Reshaping a minibinder for a PqqD family chaperone

The starting design is an 83-residue minibinder that meets its target, a PqqD family peptide modification chaperone from Actinomycetes, with a loop and two helices. Every structure and binding effect here is a computer prediction, with nothing measured.

Target sequence: MVGTSYPRGGDSMSKLHPMPDVHQVSTADGTVLLAADRGHFYGLNPAGSVIWTALCEGNTVDQVIRELGTRFDTPPDRIRGDVTDLVAQLCDRGLLAIG

Starting binder: SAKKLLEVTEFADNPEAQELQREIVEVFLELKEKGKNSELSASILAFAFLFFKKISEAESEEEENEIIEKFKEILKEIKEKLQ

A model of the two together, with the target as the first chain:
């Protein structure tokens, strides 16, 4: 059981970009992602969709955590785990990359 | 509690369903590459995702076959309108 992994918790100062084979469409329930080269689908709920969009626009993980904390009046510590776990999952599945 | 930000669905081991999924995705990619009918290409991607979800939720081969047949007919109608 060896996983290629990006660091859990993510790199809060790094910028991320979507991989070139990833396509997306907005839906009533959030965002659908297609990794076209592998034929895999992923669903982001509304909160995940906001995070994905902000990262694709060039915001760092840290910036996204702060914005969500302000928007939902929630301490950043409670949000950080969710955001960094999502980023790790997106990177592990080849949807996002650092750089 | 609201920790499911990303839903990942593993596709069933049904070759006919996998082939239909690939056909739907090919229609989407062709439409997107041409830059035409952005609303239609978005609908096709949503349609492909719906098929994926329905197949992953099916509890029997009979249900899978029913889903495959329904989506094949819809795709056929879509392709006819694109000609």

The binder's N-terminal loop makes backbone hydrogen bonds to the target's Gly43 and Asn45, and lays its Leu5 and Leu6 against the target's helices. The binder's helices cover a sheet bearing the target's His23, Val32, Leu34 and Phe41. Each step edits the current lead, at first this design. Edited residues are always the binder's, and the partners they touch are the target's.

What does Lys3Arg/Glu7Pro/Val8Ala/Leu29His do? In the loop, Lys3 grazes Asp82, Glu7 pairs backbones with Gly43, and Val8 touches Tyr42 and Arg93. Leu29, in helix 1, meets His23 and Ala36.

Result: The set is predicted to be very harmful, leaving no reliable binding pose. Proline lacks a backbone NH and may spoil the pairing with Gly43, though any of the edits could contribute.

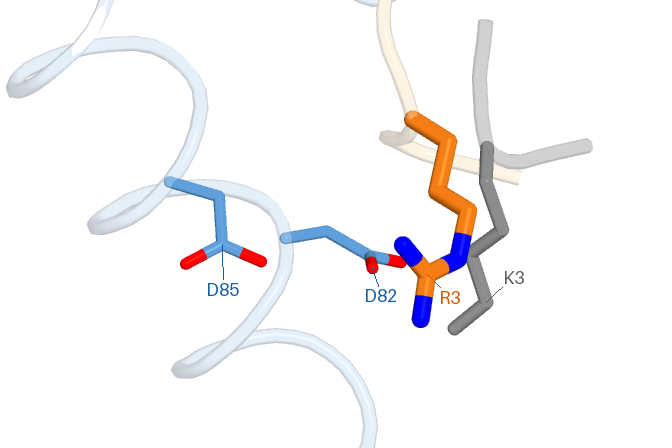
Lys3Arg near Asp82 and Asp85, with the old side chain gray, the new one orange and target residues blue. Here and below, any dashes link polar atoms that lie close in one sampled model; only those that persist from model to model count as bonds in the text.

How does Leu5Ile/Leu29Tyr fare? Leu5 pairs backbones with Asn45 and rests on Ala47, Gly48, Asp82 and Leu86, while Leu29 lies against His23 and Ala36.

Result: It comes out behind in the prediction, with its placement uncertain. Isoleucine's earlier branch or tyrosine's bulk could be a poor fit.

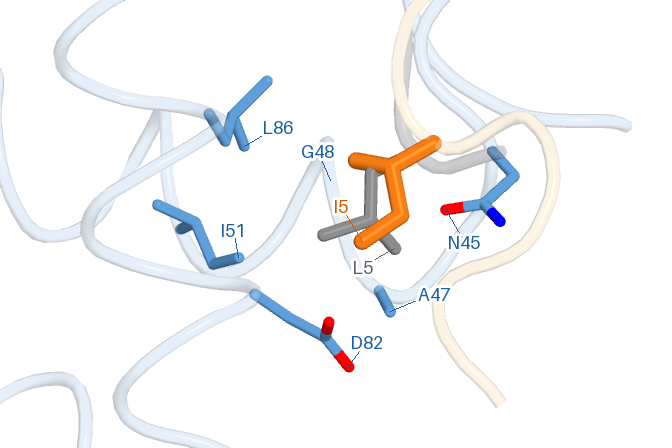
Leu5Ile among the target's Asn45, Ala47, Gly48, Asp82 and Leu86.

What about Leu6His/Lys32Glu/Leu45Glu/Ala48Glu? Leu6 touches Tyr42, Leu44, Leu86 and Leu90, and Lys32 touches His23. In helix 2, Leu45 covers Gln24, Val25, Leu34 and Phe41, and Ala48 also meets Phe41.

Result: This variant falls far behind in the prediction and has no dependable pose. Burying polar and charged groups against greasy surfaces is the likely cost.

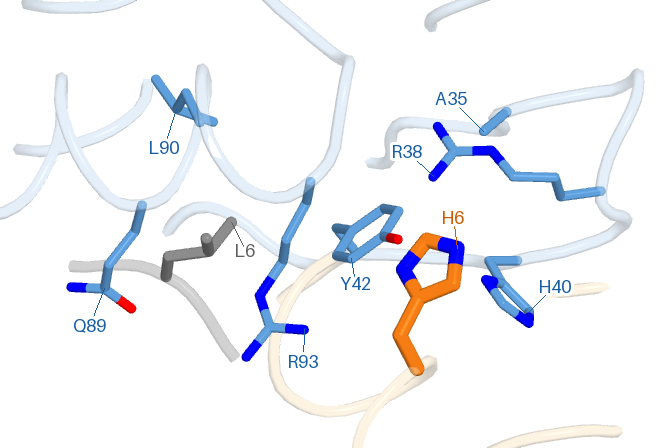
Leu6His overlaid on the earlier pose, near the target's Tyr42, Leu90 and Arg93.

What happens with Phe28Asn alone? The Phe28 ring extends from helix 1 onto His23 and Leu34.

Result: The edit is predicted to be very harmful, and the model cannot place the binder with confidence. A small amide probably cannot replace the ring's broad nonpolar face.

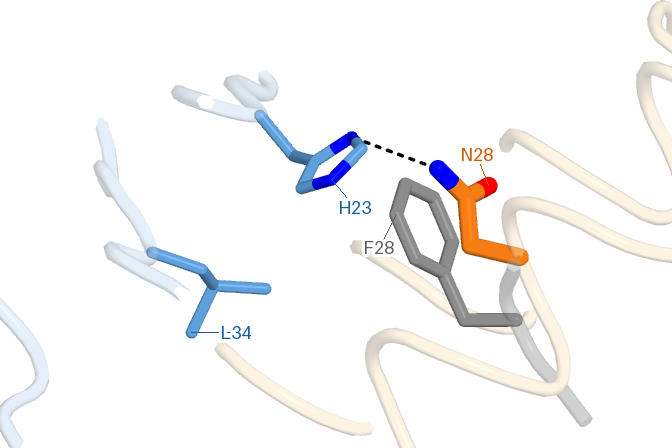
Phe28Asn beside the target's His23 and Leu34.

How does Val25Trp compare? The binder's Val25, also in helix 1, sits against Leu34 and Phe41.

Result: It comes out far behind in the prediction, without a trustworthy pose. Tryptophan is probably too large for the space between helix and sheet.

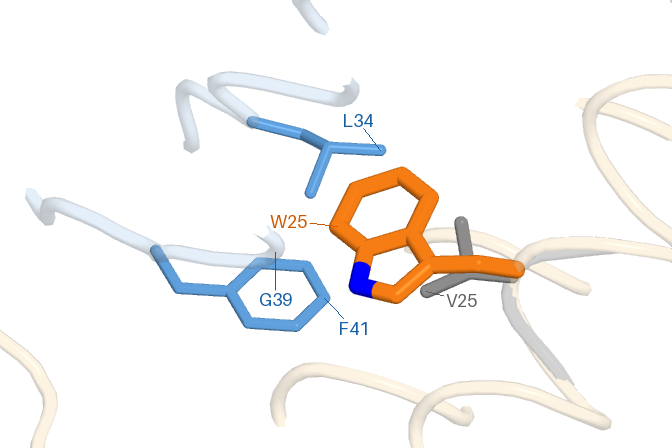
Val25Trp overlaid on the earlier pose, with the target's Leu34, Gly39 and Phe41.

What comes of Glu7Gly/Val8Leu/Ala48Trp/Phe49Trp? Glu7 bonds to Gly43, and Val8 touches Tyr42 and Arg93. Ala48 and Phe49 both meet Phe41, with Phe49 also reaching Val32.

Result: The combination is predicted to be harmful, and no clear pose emerges. The tryptophans may crowd the sheet, or glycine may loosen the loop. The starting design is still the lead.

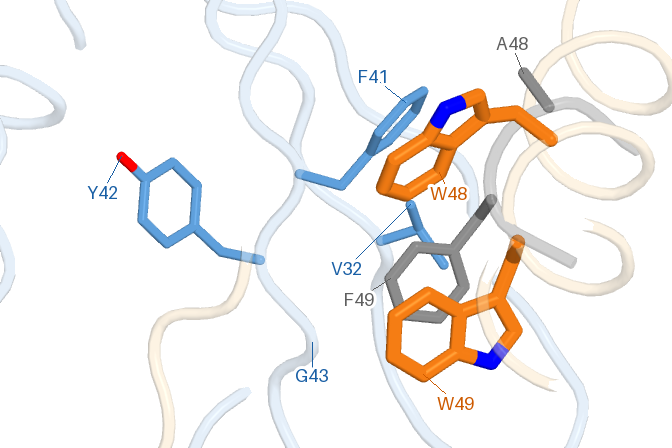
Phe49Trp and Ala48Trp overlaid on the earlier pose, near the target's Val32, Phe41, Tyr42 and Gly43.

What does Phe52Ile change? Phe52, in helix 2, rests against Phe41.

Result: The edit is predicted to be helpful and gives a new lead. Ile52 keeps Phe41 and adds Tyr42 and Gly43, so a compact aliphatic side chain seems to nest better along this strand. The binder's Gln21 gains His40, while its Leu45 and Phe49 leave Phe41, suggesting that the interface resettles.

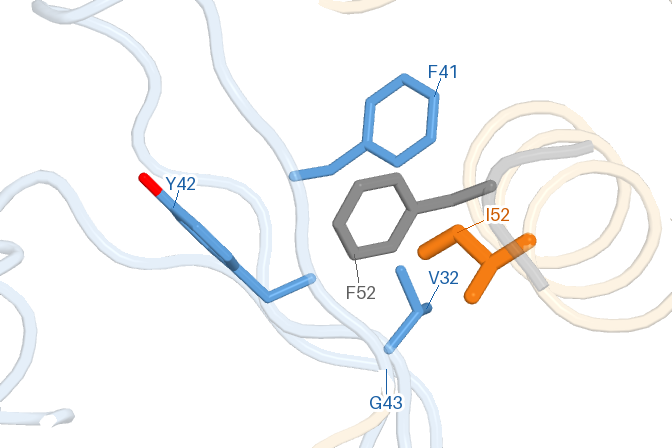
Phe52Ile with the target's Val32, Phe41, Tyr42 and Gly43, the old binder overlaid on the new pose.

Where does Glu10Ser/Phe49Leu land? Glu10, in the loop, forms a salt bridge with Arg93, and Phe49 now lies along Asp29, Gly30, Thr31 and Val32.

Result: The pair comes out ahead in the prediction and is carried forward. Ser10 gives up the salt bridge and only brushes Arg93. Leu49 trades Asp29 for Thr27, and the binder's Lys53 now reaches Asp29. A smaller side chain may suit this turn in the sheet, but either edit could account for the gain.

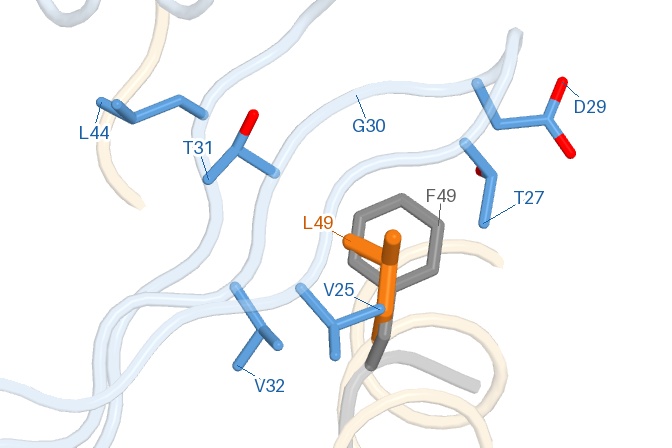
Phe49Leu beside the target's Thr27, Asp29, Gly30, Thr31 and Val32.

What is the effect of Leu50Arg? Leu50 is in helix 2 and has no lasting contact with the target.

Result: It is predicted to be harmless but no real help, so the lead stays. Arg50 finds no steady partner either, which probably explains the tie.

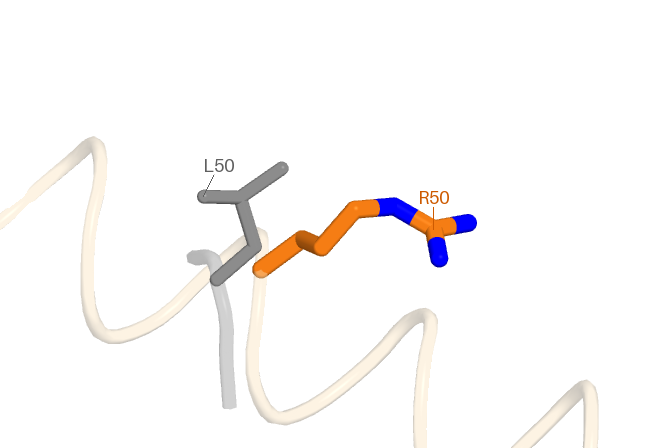
Leu50Arg, with no target residue close enough to draw.

How about Phe11Trp/Ala42Pro? The loop's Phe11 leans on Phe41, and Ala42, in helix 2, just brushes the target's Val25.

Result: The prediction puts this pair behind. Both new residues keep the old contacts, but the binder's Val25 loses Phe41. The larger ring may displace it, or proline may disturb helix 2.

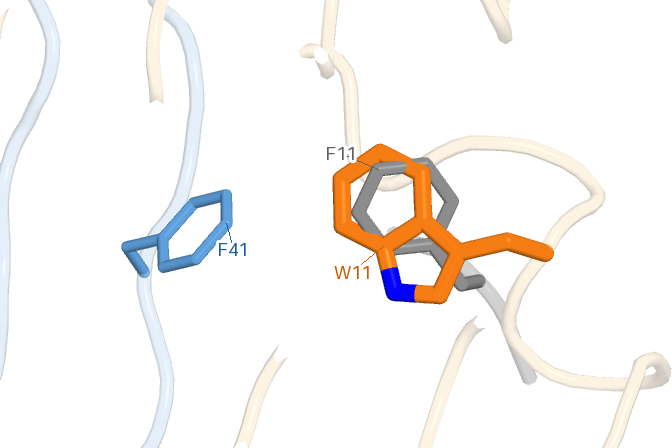
Phe11Trp against the target's Phe41.

What does Ala2Thr/Phe28Leu bring? Ala2, in the loop, skims Arg78 and Asp82, while Phe28 still covers His23 and Leu34.

Result: The pair is predicted to be very harmful, with no convincing pose. Together with Phe28Asn, this suggests that position 28 needs a ring, since leucine is nonpolar too, although Ala2Thr may share the blame.

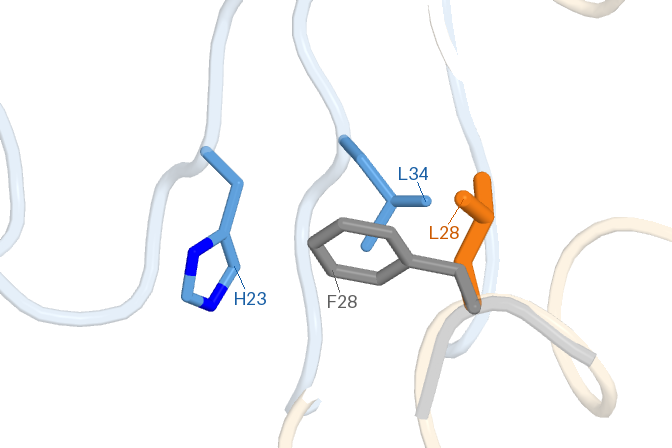
Phe28Leu overlaid on the earlier pose, beside the target's His23 and Leu34.

What follows from Gln21Glu? Gln21, in helix 1, touches His40 and Phe41 and hydrogen bonds to the Phe41 backbone.

Result: This edit comes out ahead in the prediction and joins the lead. Glu21 keeps those contacts and adds a hydrogen bond to His40. A carboxylate is a strong acceptor for a histidine NH, which plausibly outweighs the binder's Val25 slipping off Leu34 and His40.

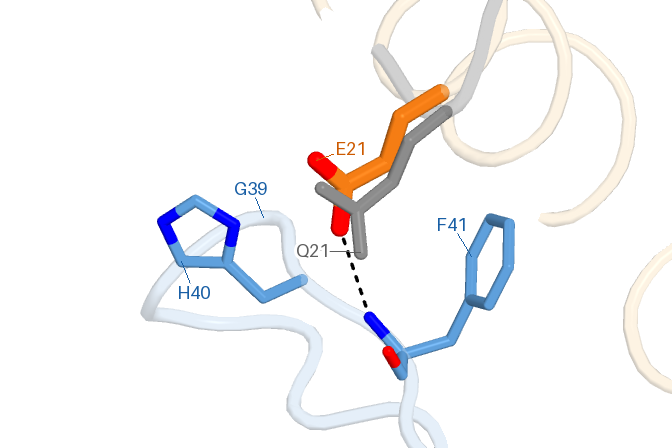
Gln21Glu with the target's Gly39, His40 and Phe41.

How does Leu45Met perform? Leu45 now spans His23, Gln24, Val25, Val32 and Leu34 on the sheet.

Result: The swap is predicted to be harmful. Met45 touches the same residues, while the binder's Val25 regains Leu34 and its Leu6 loses Leu86. These contacts offer no clear explanation.

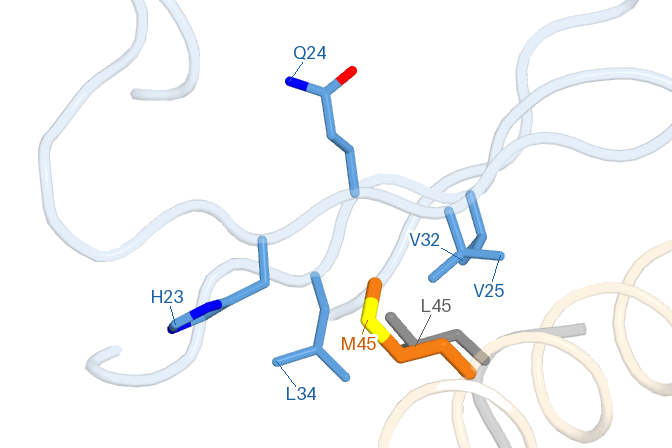
Leu45Met over the target's His23, Gln24, Val25, Val32 and Leu34.

What happens with Leu6Val/Glu21Asn? Leu6 now touches Leu44, Leu86 and Gln89, and Glu21 hydrogen bonds to His40 and the Phe41 backbone.

Result: The variant comes out far behind in the prediction. Asn21, shorter and neutral, keeps the bond to Phe41 but loses the one to His40. The loop also slides, with Val6 meeting Ile51, Asp82 and Leu86, and Glu7 pairing with Asn45. The lost bond, or a valine too small for its new site, could be responsible.

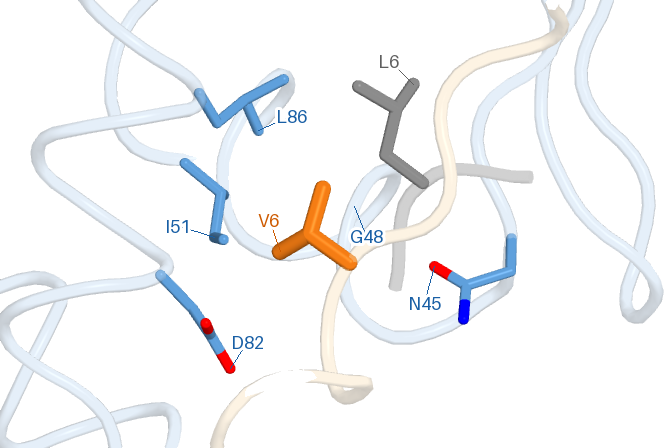
Leu6Val near the target's Ile51, Asp82 and Leu86, the old binder overlaid on the new pose.

And Leu6Ile/Glu7Ser/Thr9Gly/Leu45Met? Leu6 lies on Leu44, Leu86 and Gln89, Glu7 pairs with Gly43, Thr9 has no steady partner, and Leu45 covers the sheet around Val32 and Leu34.

Result: The set is predicted to be helpful and becomes the lead. The loop shifts along the target: Ser7 bonds to Asn45 through both backbone and side chain, and Gly9 takes over the pairing with Gly43. Ile6 settles among Ile51, Asp82, Val83 and Leu86, the binder's Leu5 reaches Phe72, and Met45 adds Phe41.

Since Leu45Met alone fell behind, the gain probably depends on the loop edits. The loop also slid with Leu6Val/Glu21Asn, so sliding is no guarantee. Here isoleucine may fill the site better, with serine and glycine securing the new alignment.

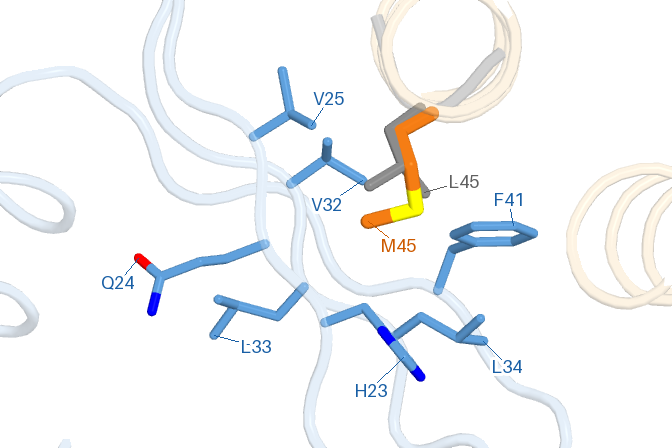
Leu45Met with the target's His23, Val25, Val32, Leu34 and Phe41.

What does Glu57Asp do? Glu57, in helix 2, makes no sustained contact with the target.

Result: The prediction has it about level, and the lead is unchanged. Asp57 keeps the charge and likewise has no steady partner, so the tie is unsurprising even though the binder's Leu49 loses Thr31.

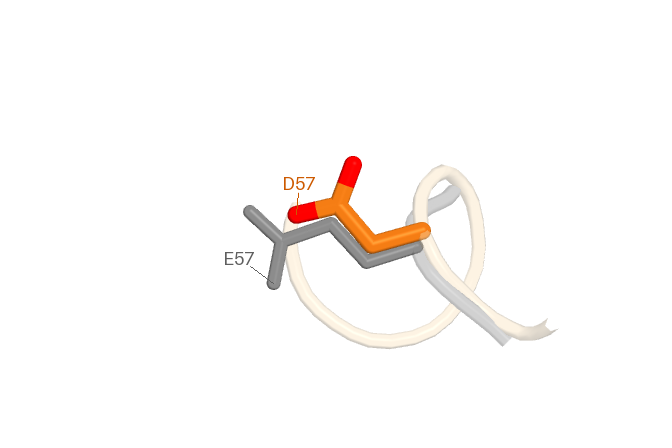
Glu57Asp, with no target residue near enough to show.

The best design overall carries Leu6Ile/Glu7Ser/Thr9Gly/Glu10Ser/Gln21Glu/Leu45Met/Phe49Leu/Phe52Ile. It comes out far ahead of the start in the prediction, with a confidently modelled interface.

Final binder: SAKKLISVGSFADNPEAQELEREIVEVFLELKEKGKNSELSASIMAFALLFIKKISEAESEEEENEIIEKFKEILKEIKEKLQ

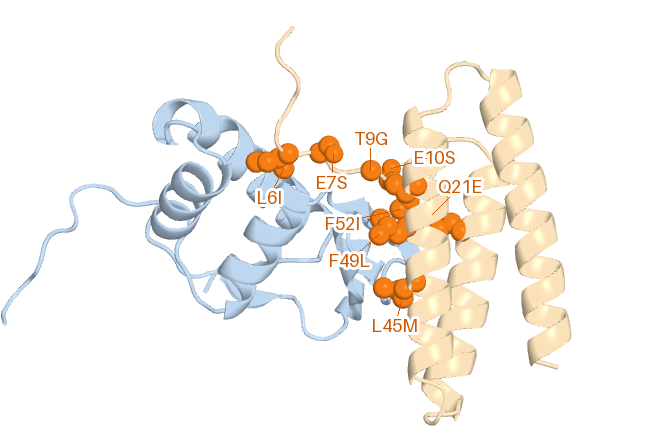
The final complex, with the target pale blue, the binder pale orange and side chains that differ from the start as orange spheres.

For this target, the predictions favor a close-fitting nonpolar cover for the sheet. The binder's Phe11, Ile24, Val25, Met45, Ala48 and Ile52 surround the target's Phe41. Position 28 appears to need an aromatic ring over the target's His23 and Leu34, while position 52 does better with isoleucine than phenylalanine. Leucine at 49 and methionine at 45 have support only in combination with other edits. At the rim, glutamate is favored at 21 to bond with the target's His40, and the binder's Lys53 forms a salt bridge with the target's Asp29.

In the loop, the favored arrangement has Ser7 and Gly9 pairing with the target's Asn45 and Gly43, and nonpolar Leu5 and Ile6 tucked against the target's helices. The predictions argue against tryptophan at 25 or loss of the ring at 28 and, less certainly, against proline in the pairing loop or charged and bulky residues on the contact face of helix 2. The edits at 50 and 57, away from the target, make little predicted difference.